Designing a minibinder for a Mycobacteriales peptidyl-prolyl cis-trans isomerase

A surface that mixes aromatic rings, charged side chains and exposed loop backbone asks two things of a binder: it must cover the nonpolar groups, and it must replace the hydrogen bonds that polar groups lose when water leaves. The site on our target, a peptidyl-prolyl cis-trans isomerase from Mycobacteriales, poses this problem.

Target sequence: MACATSLAACGSVAETATAASACPTAAPDSGGTPDWTLPGSTGSVAVTGSTETTAPSITVEAPFSVTETQVHTLQAGDGPVVADTATASVCYMGVNGRDGSVFDSSYDRGASVDFPLDGVVPGFQKAIAGQNVGSTVAVAMTSADGYPDGQPAAGILPGDTLVFEIKILGASS

Starting minibinder, 64 residues: QNYEPYREGSFRNRNGRFRYIAYKQRGYWYLIVFRAGEDQPLEPIYAFKTEERMREQIEFLRNR

All structures and binding outcomes here are computed, not measured. Each mutant is built from and compared with the reference, the best design so far. The first reference is the starting design, which has no reliable placement on the target. Edits always name binder residues.

1. I32T in the third strand and A47S in a loop are predicted to impair binding. Both put a hydroxyl on a formerly nonpolar position, but neither design docks convincingly, so contacts cannot explain the result.

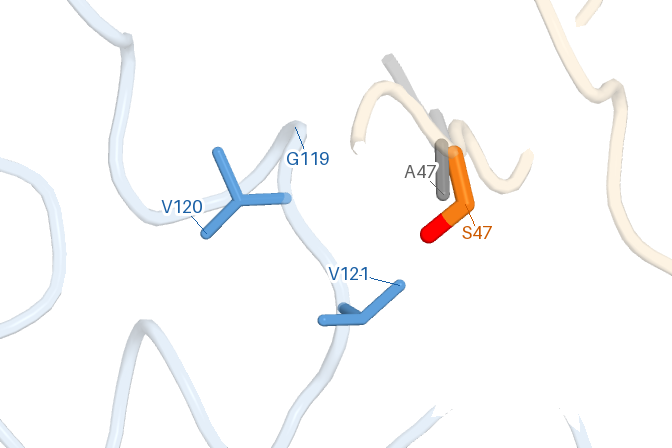
A47S near target G119, V120 and V121, with the old side chain gray, the new one orange and target residues blue. Only one of the repeated predictions is pictured each time, with dashes for its possible hydrogen bonds; only those that persist from model to model count as bonds in the text.

2. Q25N in the second strand and R53Y in the helix are disfavored by the calculation. One shortens an amide side chain and the other trades a positive charge for a ring. The binding geometry remains uncertain.

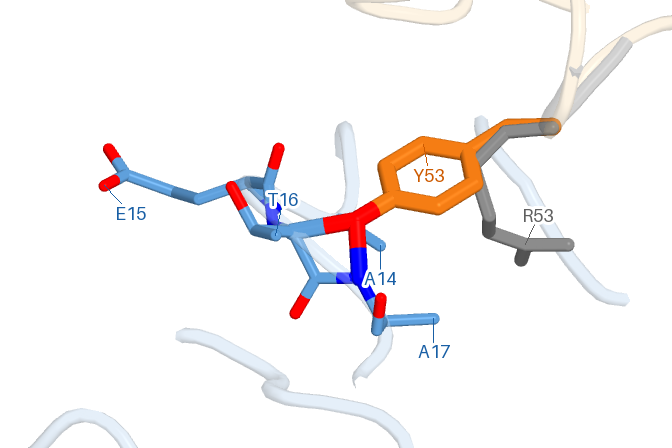
R53Y with target A14, E15, T16 and A17, the old binder overlaid on the new pose.

3. With Q25N and the loop edit K49Y, predicted binding is weaker. Q25N has now appeared in two disfavored mutants, but never alone, and there is no dependable interface to interpret.

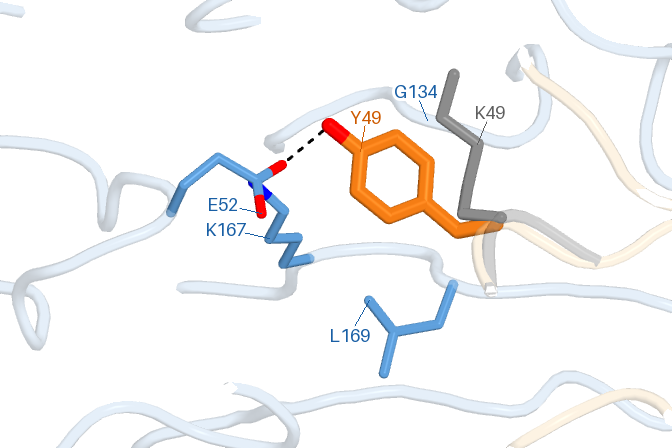
K49Y with target E52, G134, K167 and L169, the old binder overlaid on the new pose.

4. The mutant with loop edits Q40K and I45P is predicted to bind more tightly. A well-defined complex appears. Binder K40 lies against target V102 and F103 and forms a salt bridge with D108. Binder P45 nestles among target V121, F124, Y147 and F164, and its backbone hydrogen bonds to that of V121. Proline plausibly suits this pocket because its ring is nonpolar and also stiffens the loop, although the credit cannot be divided between the edits. Both are carried into the new reference.

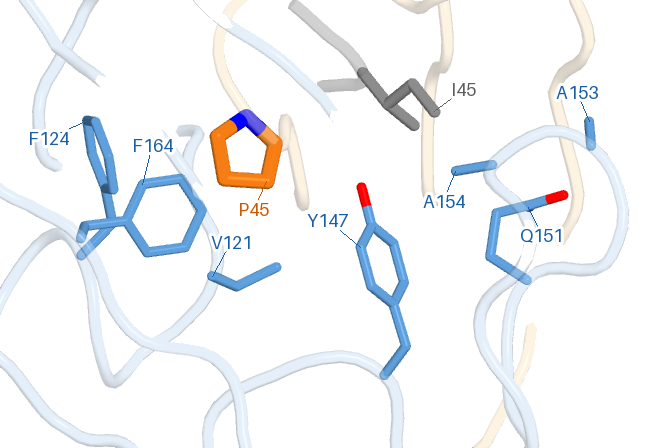
I45P among target V121, F124, Y147 and F164.

5. The strand edits I21L and Y28F, with F48S in the loop, make predicted binding much weaker. In the reference, binder I21 and Y28 only graze target A153 and P122, whereas F48 rests on target P116 and G119. The mutant has no reliable placement, perhaps because serine cannot replace that ring's nonpolar surface.

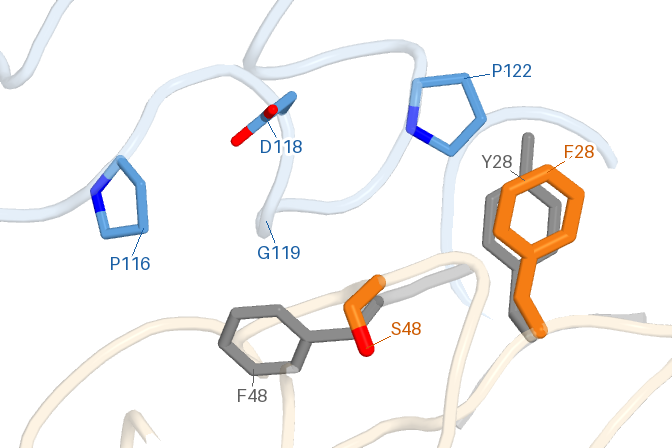
F48S and Y28F overlaid on the earlier pose, with target P116, D118, G119 and P122.

6. Combining the strand edits Q25R and F34V with F48S is predicted to impair binding. Binder Q25 had touched target D149, and F34 target A153. Removing two aromatic rings may leave too little contact surface, but the new geometry is too uncertain to tell.

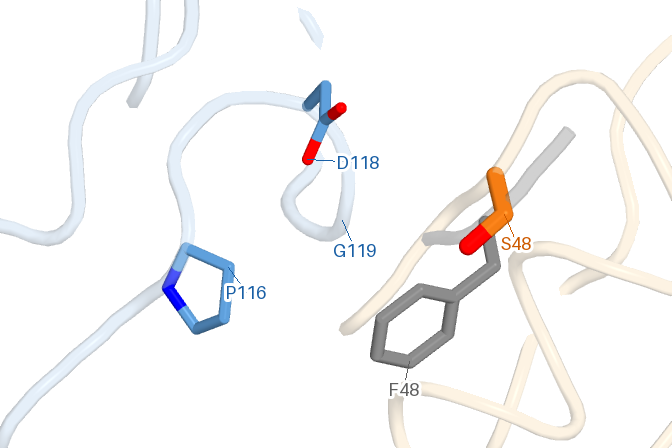
F48S beside target P116, D118 and G119.

7. The loop mutant R26Y, P41R, E43M is expected to be a weaker binder. In the reference, R26 forms a salt bridge with target D149, P41 contacts target D104 and A154, and the E43 backbone bonds to target Y92. Tyrosine cannot keep the charge pair, which may be one reason the mutant no longer docks convincingly.

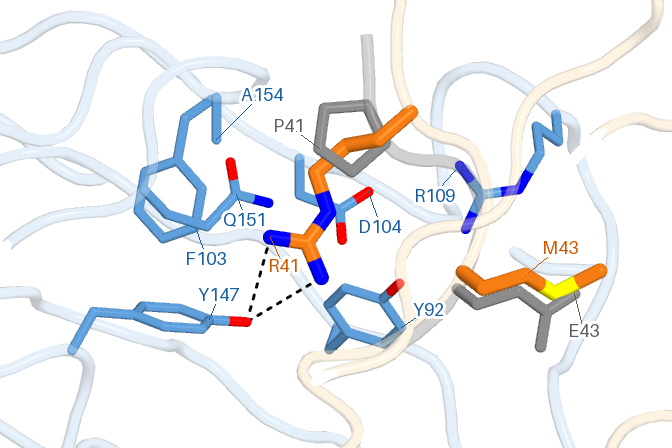
E43M and P41R with target Y92, D104, R109 and A154.

8. K40T, E43K and F48I, all in one loop, are strongly disfavored by the calculation. Threonine lacks the reach and charge that let binder K40 pair with target D108, while position 43 reverses charge and position 48 loses its ring. With no clear complex, any of these could be responsible.

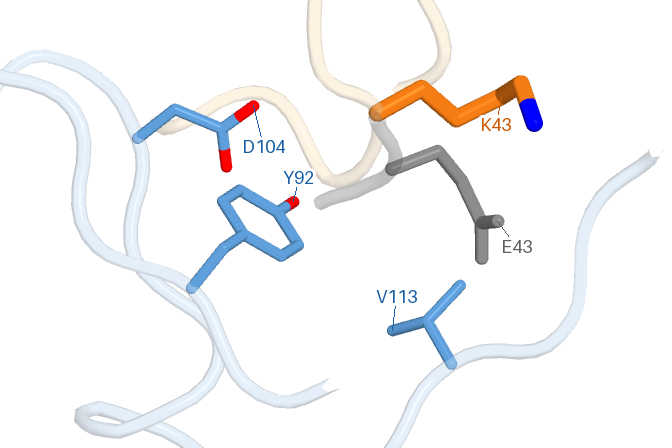
E43K overlaid on the earlier pose, with target Y92, D104 and V113.

9. With R26Q, Y28H and K40L, the design is predicted to bind more weakly. The binder loses the positive partners of target D149 and D108, and its placement becomes uncertain. Those charges seem likelier to matter than Y28's slight contact with target P122.

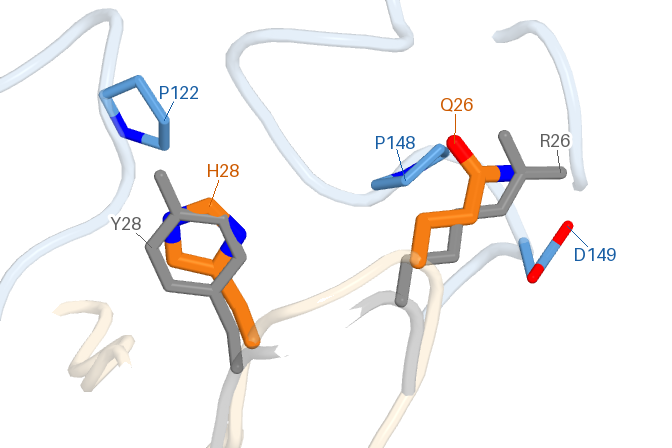
R26Q and Y28H near target P122, P148 and D149.

10. Y28V, I32R and F34Y, along the third strand, give weaker predicted binding. Binder I32 had sat against target Y147 and Q151, where a long, charged arginine may be hard to accommodate. The mutant offers no trustworthy structure to confirm this.

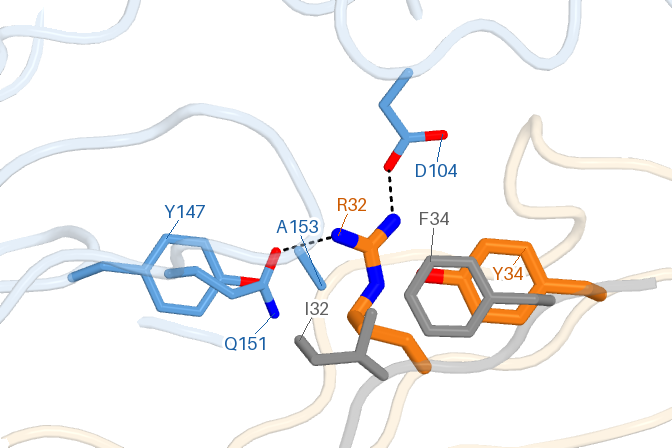
I32R and F34Y with target D104, Y147, Q151 and A153.

11. The loop edits P41Y and L42E leave predicted binding about the same. Binder Y41 keeps proline's contacts, adds target A153 and makes a backbone hydrogen bond to target R109. Binder E42 adds a salt bridge to that arginine. Extra contacts need not pay, possibly because polar groups must shed water to form them. Neither edit is kept.

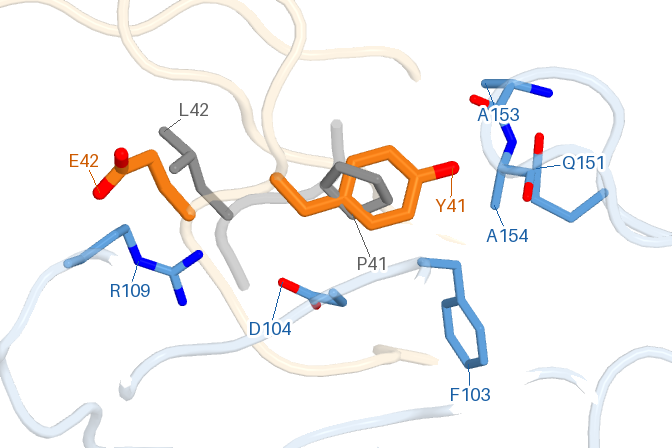
P41Y and L42E with target D104, R109, A153 and A154.

12. With I32L in the third strand and L42V and P44S in the loop, predicted binding is much stronger. Binder P44 had leaned on target Y92, V113, F115 and F124. S44 instead hydrogen bonds to target D104 through its side chain, and to D104 and Y147 through its backbone. Serine supplies a hydroxyl and a backbone NH, both absent from proline, which may explain the gain, though no mutant isolates it. Binder V42 still touches target R109 while its backbone bonds to Y92, and binder L32 keeps target Q151 but leaves Y147. Nearby, binder P45 exchanges target Y147 for F115, and binder E43 reaches target V113. This mutant becomes the reference.

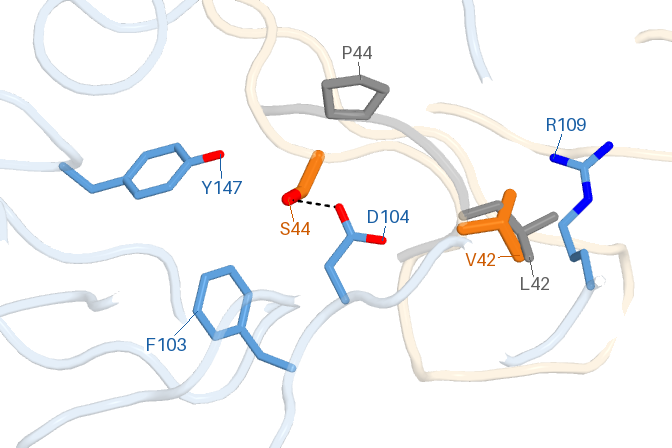
P44S and L42V with target F103, D104, R109 and Y147, the old binder overlaid on the new pose.

13. The loop mutant P41I, V42N, F48A is expected to be a far weaker binder. Although I41 adds contact with target A153, N42 holds target R109 only by a backbone bond and loses the bond to Y92. Binder A48 gives up target G119 and merely brushes D118, and binder K40 slips off target F103. Thinner packing along the loop is a plausible cause.

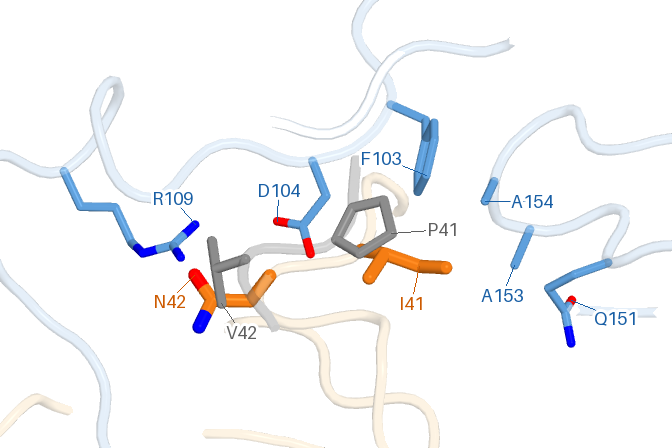
P41I and V42N near target F103, R109, A153 and A154.

14. Y28M, V42A and A47N are predicted to impair binding severely. Binder A47 had lain against target V120 and V121, bonding backbone to backbone with G119 and V120. So close an approach may leave no room for asparagine, while alanine at 42 offers target R109 less surface. No dependable complex remains.

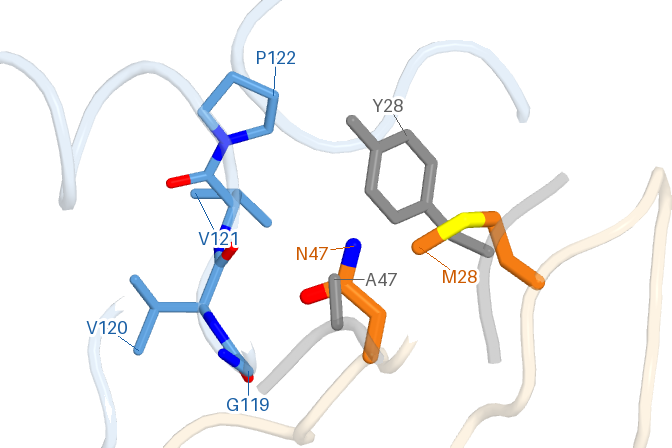
A47N and Y28M with target G119, V120, V121 and P122.

15. The strand edits P5K and Y28K, with Q57R in the helix, are favored by the calculation. Binder Q57 had only skimmed target P116, whereas the longer R57 donates a hydrogen bond to the backbone of target D114. Position 5 makes no consistent contact in either form, and K28 touches target P122 less than tyrosine did. A few contacts elsewhere also lapse. The new bond may outweigh these losses, or added positive charge may suit the site's aspartates. All three edits enter the reference.

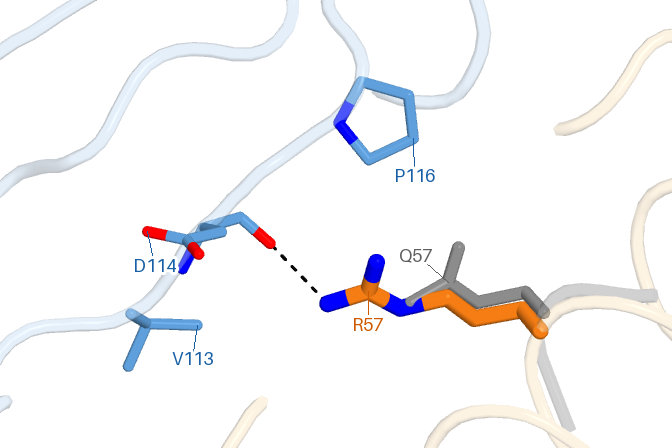
Q57R beside target V113, D114 and P116.

16. With the loop edits D39Y and A47S, the design is predicted to bind far more weakly, and its placement becomes unreliable. Binder D39 had scarcely reached target A153, so suspicion falls on position 47, where a hydroxyl might disturb the backbone pairing with target G119 and V120. The bulky tyrosine could also contribute.

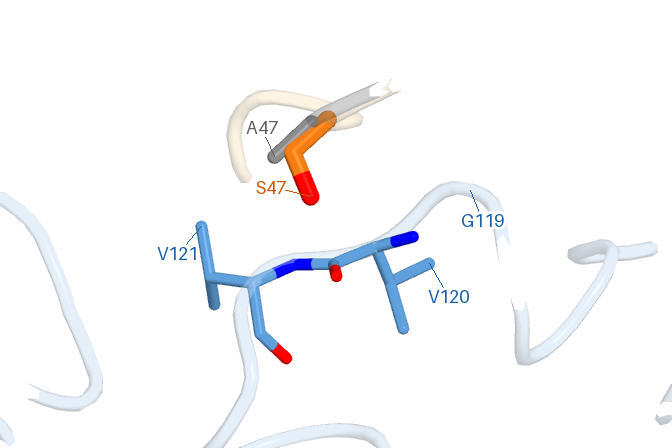
A47S overlaid on the earlier pose, with target G119, V120 and V121.

17. K40E and E43F, both in the loop, make predicted binding much weaker. Binder F43 touches target V113 just as glutamate did, but E40 loses target V102, F103 and the salt bridge with D108. Charge reversal is the likelier cause, since glutamate should repel the aspartate that lysine attracted.

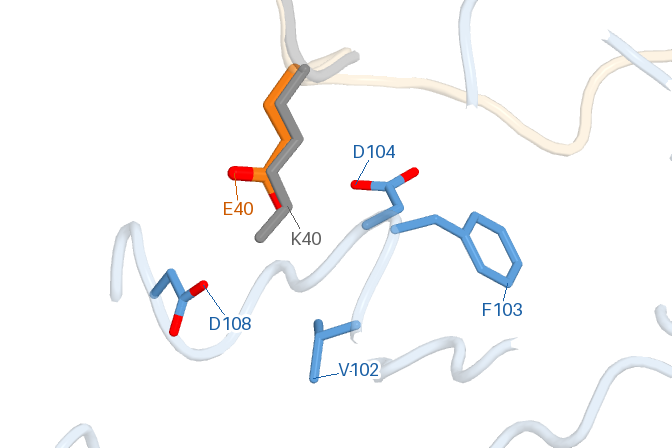
K40E with target V102, F103, D104 and D108.

18. R26A in a loop and Y30A in the third strand are disfavored by the calculation. Binder A26 loses the salt bridge with target D149, and A30 cannot cover target V121 and Y147 as the ring did. The backbone bond between binder A47 and target V120 also disappears. Both large side chains probably support the interface, and the reference stands.

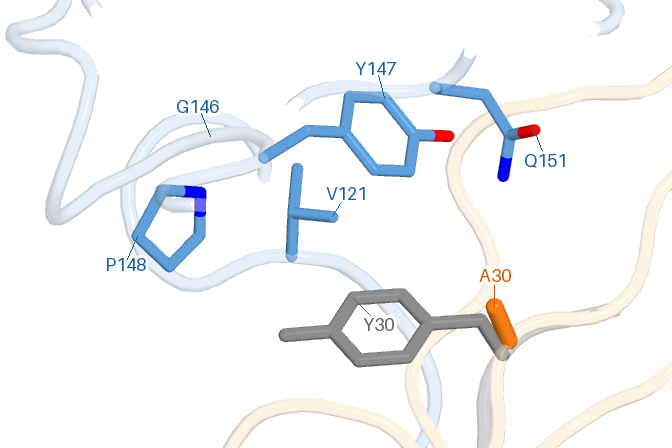
Y30A near target V121, Y147, P148 and Q151.

The best design overall is mutant 15, which carries P5K, Y28K, I32L, Q40K, L42V, P44S, I45P and Q57R. Its interface is modelled with confidence, and it is expected to be a far stronger binder than the start.

Final sequence: QNYEKYREGSFRNRNGRFRYIAYKQRGKWYLLVFRAGEDKPVESPYAFKTEERMRERIEFLRNR

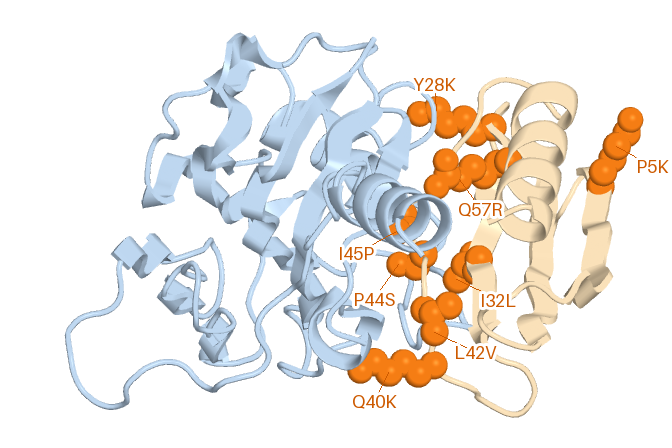
The final complex, with the target pale blue, the binder pale orange and side chains that differ from the start as orange spheres.

The predictions favor a binder whose loop, residues 40 to 48, carries the interface. They favor a long positive side chain at 40 for target D108, compact nonpolar valine at 42 against target R109, and serine at 44 to hydrogen bond with target D104. Proline at 45 sits against target F115 and F124, and small alanine at 47 allows backbone pairing with target G119 and V120. Binder rings at 46 and 48 cover target F115 and G119, respectively.

Around this loop, the favored model has binder Y30 against target V121 and Y147, and binder Y23 and L32 against target Q151. Binder R26 and R53 pair with target D149 and D118, while binder R57 reaches the backbone of target D114.

Because edits always came in groups, advice on single positions is inference. The calculations argue against removing the positive charge at 26 or 40, placing a larger polar residue at 47, and stripping the ring from 30 or 48.